Substitutions in a minibinder against a DUF1971 domain-containing protein

The target is a DUF1971 domain-containing protein from Alphaproteobacteria: MNSEDFVMPCIPLGFAPTRRTPDFTEATLPEKLRGPHSTAKGAWALIHVVEGKLLYRVLDRDAQSEVLLSRETTPGVIVPEQLHCVEPQGPVAFYVEFYRADGAAATPHSNQSNASSAGVI

The starting design is a 69-residue minibinder: PPRVIIRARIRKGDEREFERGLDELLARAREYARENGNEEVERAAQMAIAELELTMDDDDEVLVVVTVV

Here is the predicted structure of the unmutated complex.
Amino acid sequence: MNSEDFVMPCIPLGFAPTRRTPDFTEATLPEKLRGPHSTAKGAWALIHVVEGKLLYRVLDRDAQSEVLLSRETTPGVIVPEQLHCVEPQGPVAFYVEFYRADGAAATPHSNQSNASSAGVI
Amino acid sequence: PPRVIIRARIRKGDEREFERGLDELLARAREYARENGNEEVERAAQMAIAELELTMDDDDEVLVVVTVV
């Protein structure tokens, strides 16, 4: 019954996994994550539900979306700087897998981004 | 009262510096856990790191405190 208009974005090409969190449960989930929060610039991530169900809400300026994540759904995608929150729906286990640009593959034209280009004050 | 085991000041203005700070914090926690037989210190550090990565704010620097009961 997808019918829903929510479109989950994809991790950009050239990004690779870096670090994952420990498993969170409904009992260990930090309170900050149940309320609105966001990741830093460049910090993409995937929400992997291992057991149970997790409500994932994207708190966009013009539209709010929510998706019920489970082991049977595709992972939720955390977009850099995008306000979001999660809410366990009963017993749950999930973890977050962070992604960052792979220096060799992330930007085919990285000359402009090298550290020595800081000539402007 | 919870005992403070590790204090780390982590800069957020440079991604490399941020990642280095997180790696150093975790390394300190692992060494402490190994030397004292207290695996909860490493897990507490891992949770602090996870929360920091997930809830970045506008501050240029953050003080991370790892405690155990």

All structures and binding outcomes here are predicted rather than measured.

The first variant changes the binder's M to A at position 47, E to F at 51 and L to M at 54, and computed binding goes down sharply, so the starting design remains the parent sequence. All three positions lie on helix 2. In the parent, M47 rests against target P22 and F24, E51 grazes target P30 and K32, and L54 sits among target F24, L33, V96 and F98. The variant cannot be placed reliably. Disturbed hydrophobic packing is a plausible cause, but no one substitution can be blamed.

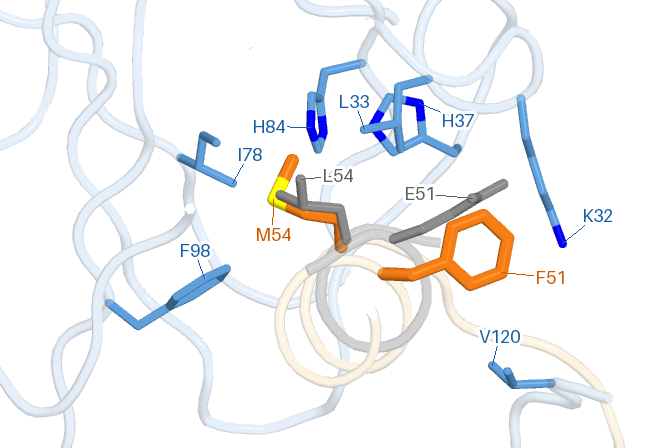
L to M at 54 and E to F at 51 near target K32, L33 and F98, with old side chains gray, new ones orange and target residues blue. Throughout, dashed lines are the polar contacts of just the one model drawn; the text counts only contacts that most of the models share.

Changing Q to F at position 46, E to M at 51 and M to T at 56 is expected to reduce affinity greatly. Binder Q46 normally meets target P22, while binder M56, in the loop after helix 2, touches target A40 and shares a backbone hydrogen bond with target S38. A beta-branched threonine might alter that loop, though there is no dependable pose in which to check.

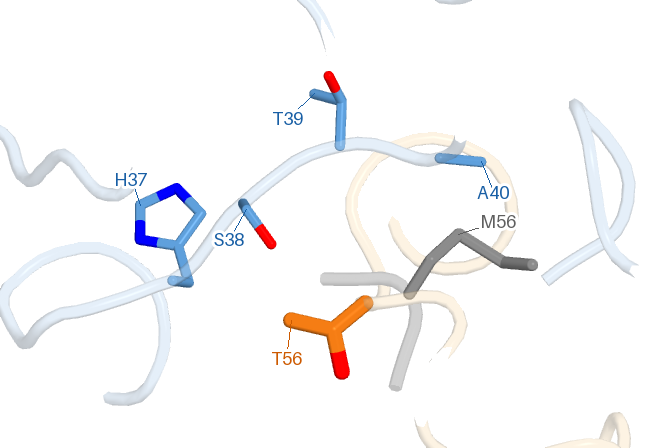
M to T at 56, beside target H37, S38, T39 and A40.

With Q to W at position 46, L to Q at 54 and T to E at 55, the design ranks far lower, and its placement is uncertain. The substitutions affect the contact with target P22, the leucine's hydrophobic site, and the contacts of binder T55 with target K32 and H37. Burying a polar amide in place of leucine could be costly, although the other changes may contribute.

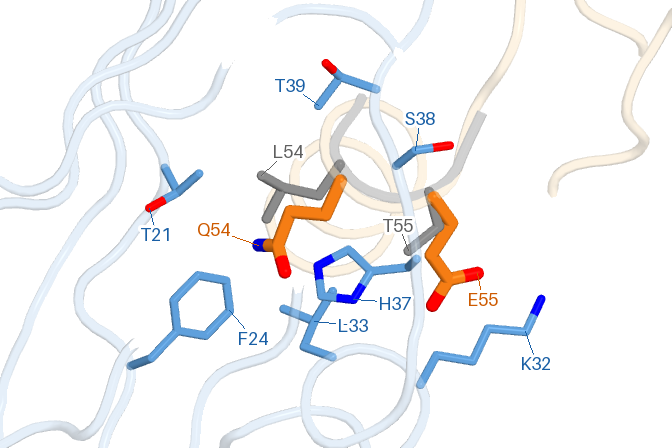
L to Q at 54 and T to E at 55, overlaid on the parent pose near target F24, K32, L33 and H37.

Next come R to K at position 43, Q to V at 46 and E to L at 53. Computed binding falls steeply, with no well-defined complex. The parent's R43 only brushes target P22, whereas its E53 forms a salt bridge with target R19 and lies against target F98. Leucine could preserve the nonpolar contact but cannot pair with arginine, which may account for part of the loss.

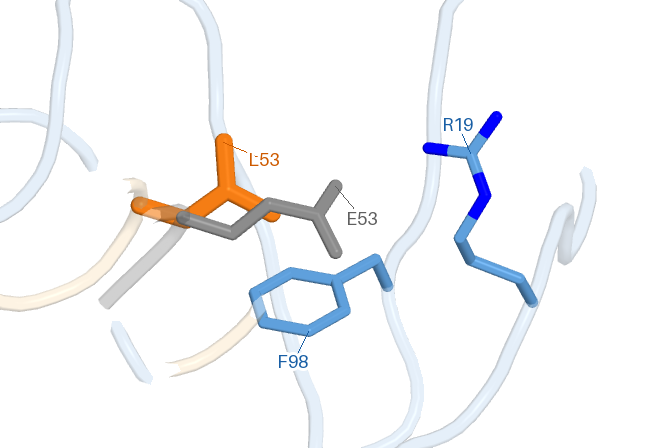
E to L at 53, with target R19 and F98.

On its own, L to G at position 54 is expected to reduce affinity. Glycine has no side chain to offer the hydrophobic patch and makes only glancing contacts with target L33, H37, S38, T39 and F98. The binder shifts, bringing its L26 onto target R19 and taking its T55 away from target H37. The leucine seems both to bury surface and to hold the helix in place.

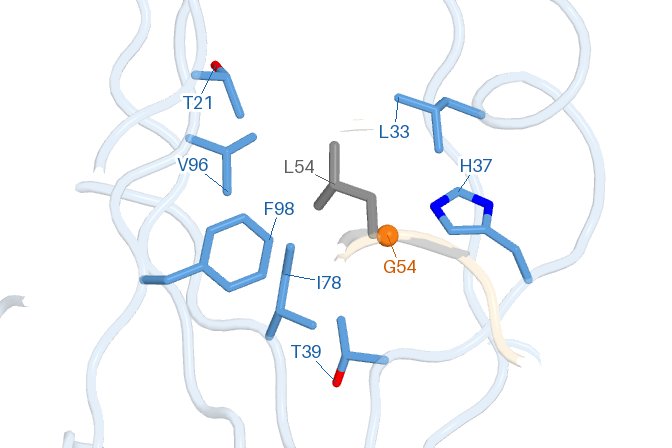
L to G at 54, among target L33, H37, V96 and F98.

A variant with R to M at position 43, E to Y at 53, L to Y at 54 and T to F at 55 ranks far lower and has no trustworthy pose. Three consecutive aromatic rings may crowd the end of helix 2, and the charge at 53 that paired with target R19 is gone too.

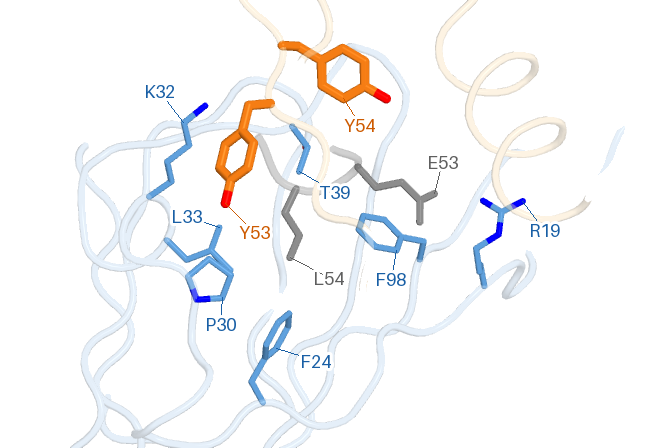
L to Y at 54 and E to Y at 53, overlaid on the parent pose near target R19, F24, L33 and F98.

The single substitution A to K at position 50 sends computed binding far down. The binder's alanine sits against target T21, and with lysine there the prediction finds no convincing arrangement. A long, charged side chain probably fits poorly where helix 2 approaches the target so closely.

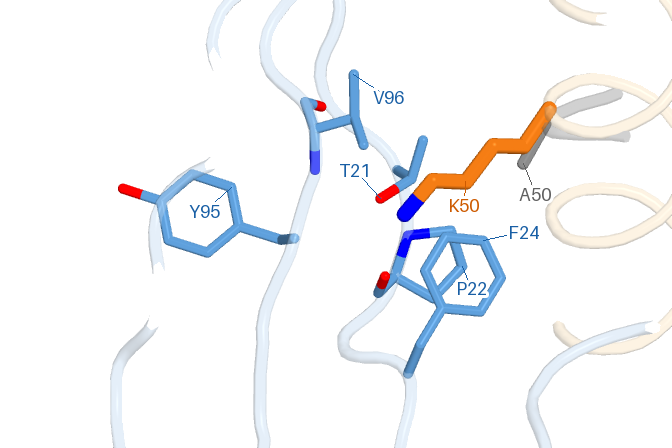
A to K at 50, overlaid on the parent pose near target T21, P22 and F24.

Combining A to L at position 50, E to M at 51 and L to S at 54 gives a design that ranks lower. It adopts a different pose, with binder L50 against target T21, F24, L33 and F98, and binder M51 against target P30. The serine merely skims target K32, L33 and the loop from H37 to T39. The new leucine appears to take over part of the patch that binder L54 occupied, without making up for the combined change.

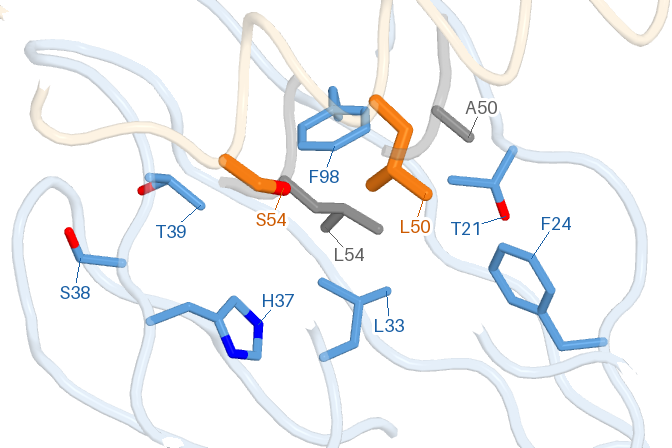
L to S at 54 and A to L at 50, with target T21, F24, L33 and F98.

Changing E to R at position 15, E to Y at 53 and L to Y at 54 is expected to reduce affinity severely. Binder E15, on helix 1, lies just within reach of target R100, so arginine could bring like charges together. The paired tyrosines again accompany an unresolved complex, which casts suspicion on them without isolating either.

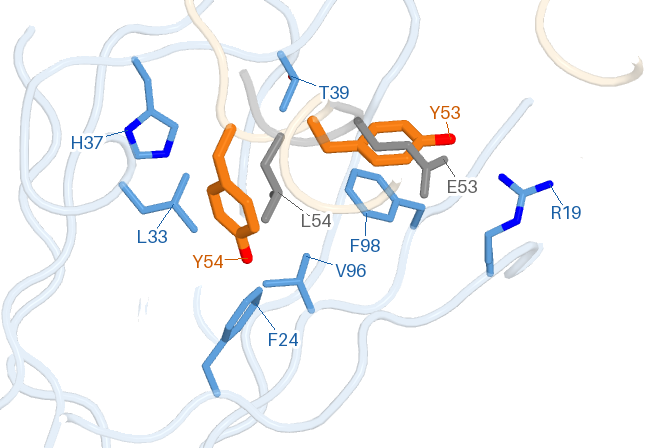
L to Y at 54 and E to Y at 53, overlaid on the parent pose near target R19, L33, V96 and F98.

With E to M at position 15, Q to H at 46 and A to V at 50, computed binding goes down steeply and no reliable pose emerges. Valine branches close to the backbone, so it might crowd target T21, and it suits a helix less well than alanine. The changes near target R100 and P22 could also matter.

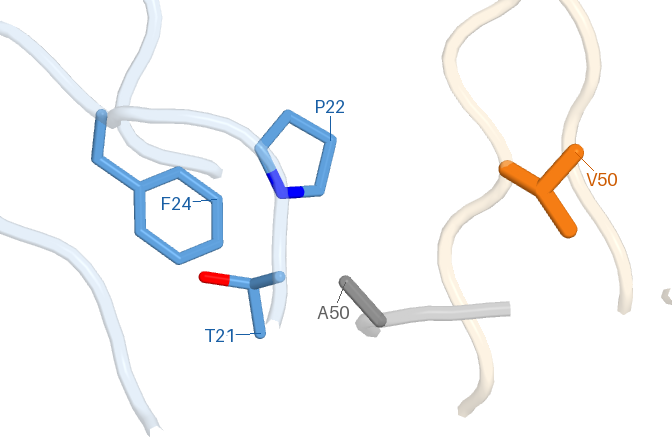
A to V at 50, overlaid on the parent pose beside target T21, P22 and F24.

The variant carrying E to Q at position 19, D to Q at 23 and E to G at 51 ranks far lower, with its position on the target undetermined. In the parent's helix 1, E19 forms a salt bridge with target R100, and D23 forms one with target R19. Glutamine can hydrogen-bond but has no charge to offer. Lost charge pairing is a likely contributor, and glycine may also loosen helix 2.

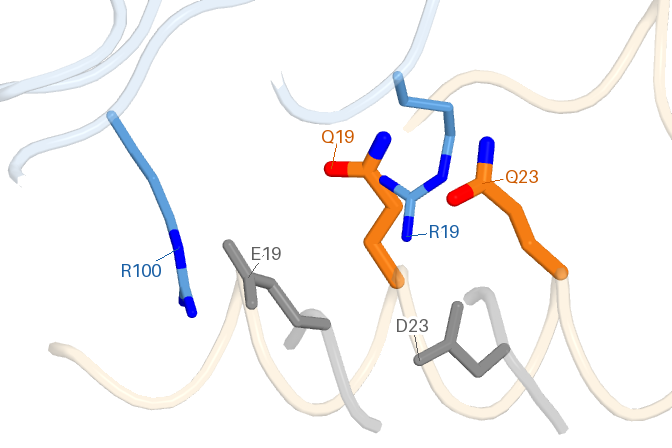
E to Q at 19 and D to Q at 23, overlaid on the parent pose with target R19 and R100.

Changing only Q to M at position 46 leaves computed binding about the same. Methionine meets target P22 as glutamine did, and a shift adds contacts from binder L26 to target R19 and from binder M56 to target T39. The site apparently accepts either flexible side chain, and the substitution is not kept.

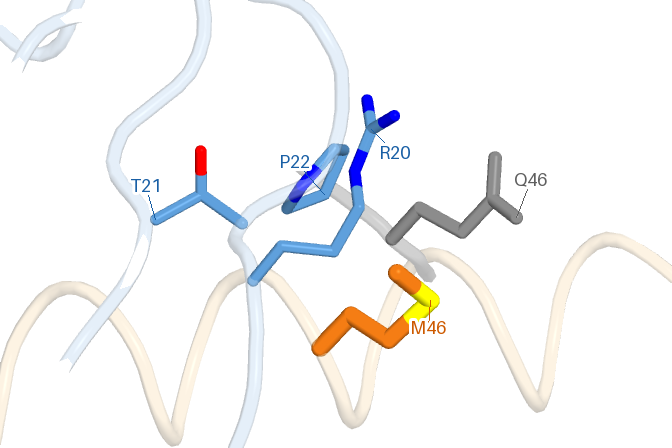
Q to M at 46, next to target R20, T21 and P22.

With I to V at position 5, the design ranks about level with the parent sequence, which is still the starting design. Neither residue in this part of strand 1 makes a lasting target contact, and the binder seems to tolerate the smaller side chain.

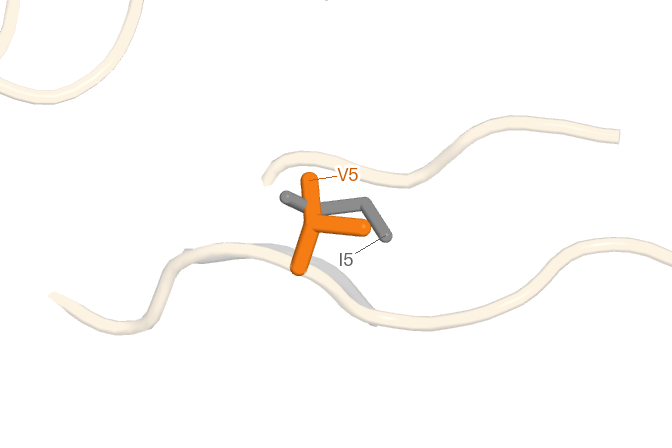
I to V at 5, with the parent overlaid on the new pose and no target residue nearby.

Changing V to N at position 69 is expected to enhance affinity. This is the binder's C-terminal residue, and it has no persistent target contact before or after. The pose shifts, but the contacts do not explain the gain. This variant becomes the parent sequence.

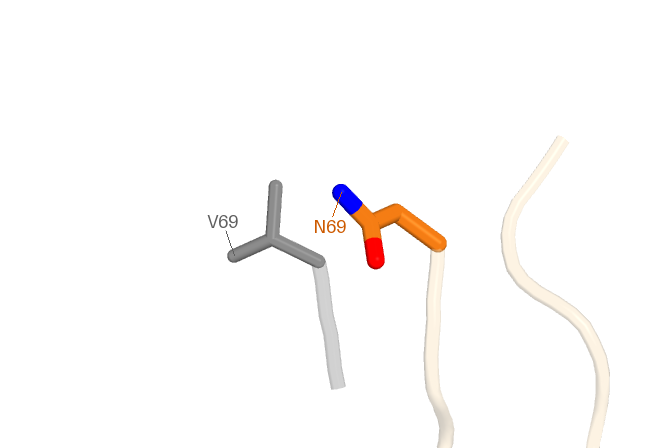
V to N at 69, with the earlier binder overlaid on the new pose and no target residue nearby.

On that background, M to A at position 47 ranks far lower and is not kept. Alanine no longer reaches target P22 and F24. As the binder moves, its Q46 loses target P22 and its M56 loses target A40, although its L54 picks up target T21. Tested alone, the methionine looks like an anchor for helix 2, and its removal may help explain the first variant as well.

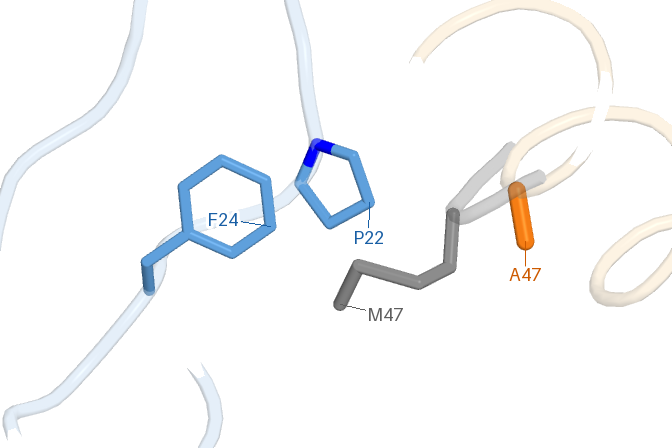
M to A at 47, opposite target P22 and F24.

After I to W at position 49, A to H at 50 and E to Q at 53, computed binding drops sharply and the complex is ill-defined. In the parent, I49 has only marginal contact with target R19. This variant adds bulk there and beside target T21 while neutralizing a salt-bridge partner of R19, and any of these could be responsible.

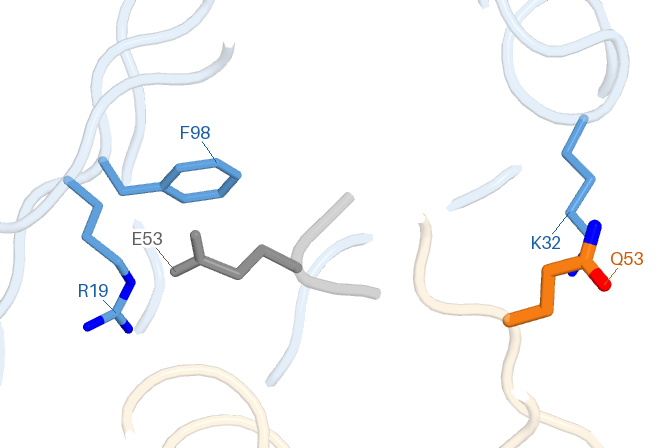
E to Q at 53, overlaid on the parent pose near target R19, K32 and F98.

With A to Q at position 8, I to V at 49 and M to N at 56, computed binding goes up. Binder position 8 still makes no lasting contact, V49 still grazes target R19, and N56 keeps the backbone hydrogen bond to target S38 and the contact with target A40. The new contacts arise elsewhere as the pose shifts: the binder's F18 meets target A40, its E53 forms a backbone hydrogen bond with that alanine, and its L54 reaches target T21. Better seating may explain the gain, and all three substitutions enter the parent sequence with their individual effects unknown.

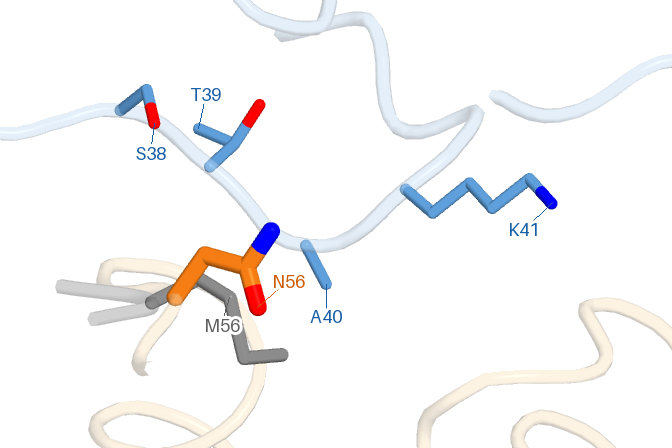
M to N at 56, alongside target S38, T39, A40 and K41.

Changing E to P at position 15, E to D at 19, E to M at 51 and T to Y at 67 gives a variant that ranks higher. The parent's E15 by now touches target K41 and pairs with target R100, and proline keeps only the K41 contact. Binder D19 retains the salt bridges that E19 made with target R19 and R100, and in the shifted pose binder E53 also pairs with R100. Where binder E51 scarcely reached target P30, methionine lies against target P30 and L33, a nonpolar surface that suits it. On strand 2, T67 makes no consistent contact, whereas tyrosine rests on target A118 and G119 and shares a backbone hydrogen bond with target V120. Added packing with preserved charge pairing is a plausible explanation, and all four substitutions are kept.

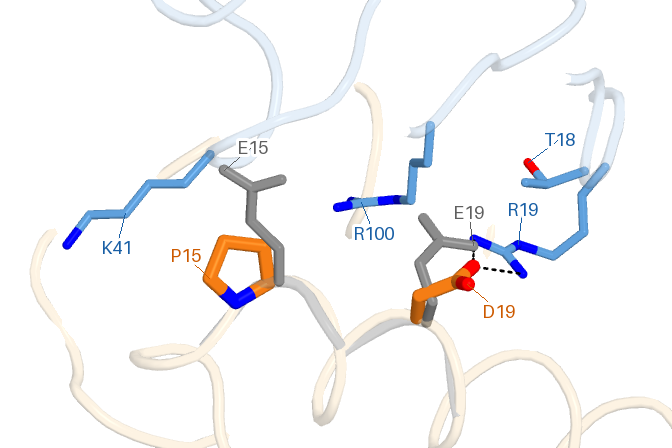
E to D at 19 and E to P at 15, with the earlier binder overlaid on the new pose near target R19, K41 and R100.

That variant is the best overall, ranking far higher than the start, with a confidently predicted interface: PPRVIIRQRIRKGDPREFDRGLDELLARAREYARENGNEEVERAAQMAVAMLELTNDDDDEVLVVVYVN

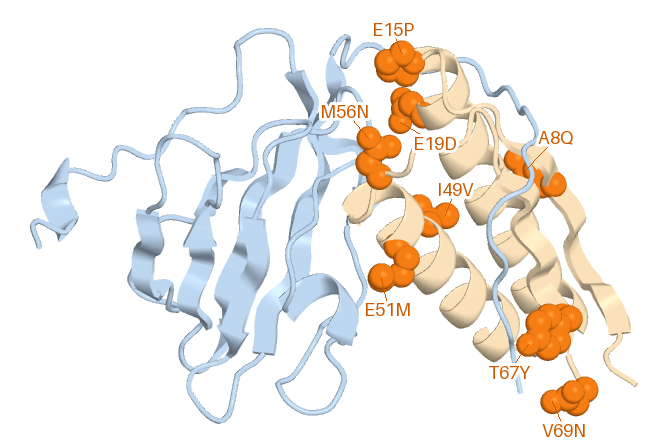
The final complex, with the target pale blue, the binder pale orange and side chains that differ from the start as orange spheres.

The predictions favor a hydrophobic face on binder helix 2, with M47 over target P22 and F24, L54 in the patch around target L33, V96 and F98, and a small A50 against target T21. Single substitutions support each of these, while binder M51 is supported only in combination. The predictions also favor acidic side chains at binder positions 19, 23 and 53, facing the target's R19 and R100.

Backbone contacts extend the modelled interface. Binder position 56 bonds to target S38 as either methionine or asparagine, and binder V65 and Y67 bond to A118 and V120 in the target's tail. The predictions argue most clearly against stripping the side chain from position 47 or 54 and against placing lysine at 50. Neutralizing the acids at 19, 23 and 53, or putting aromatic rings at 53 and 54, also accompanies large predicted losses, though always alongside other substitutions.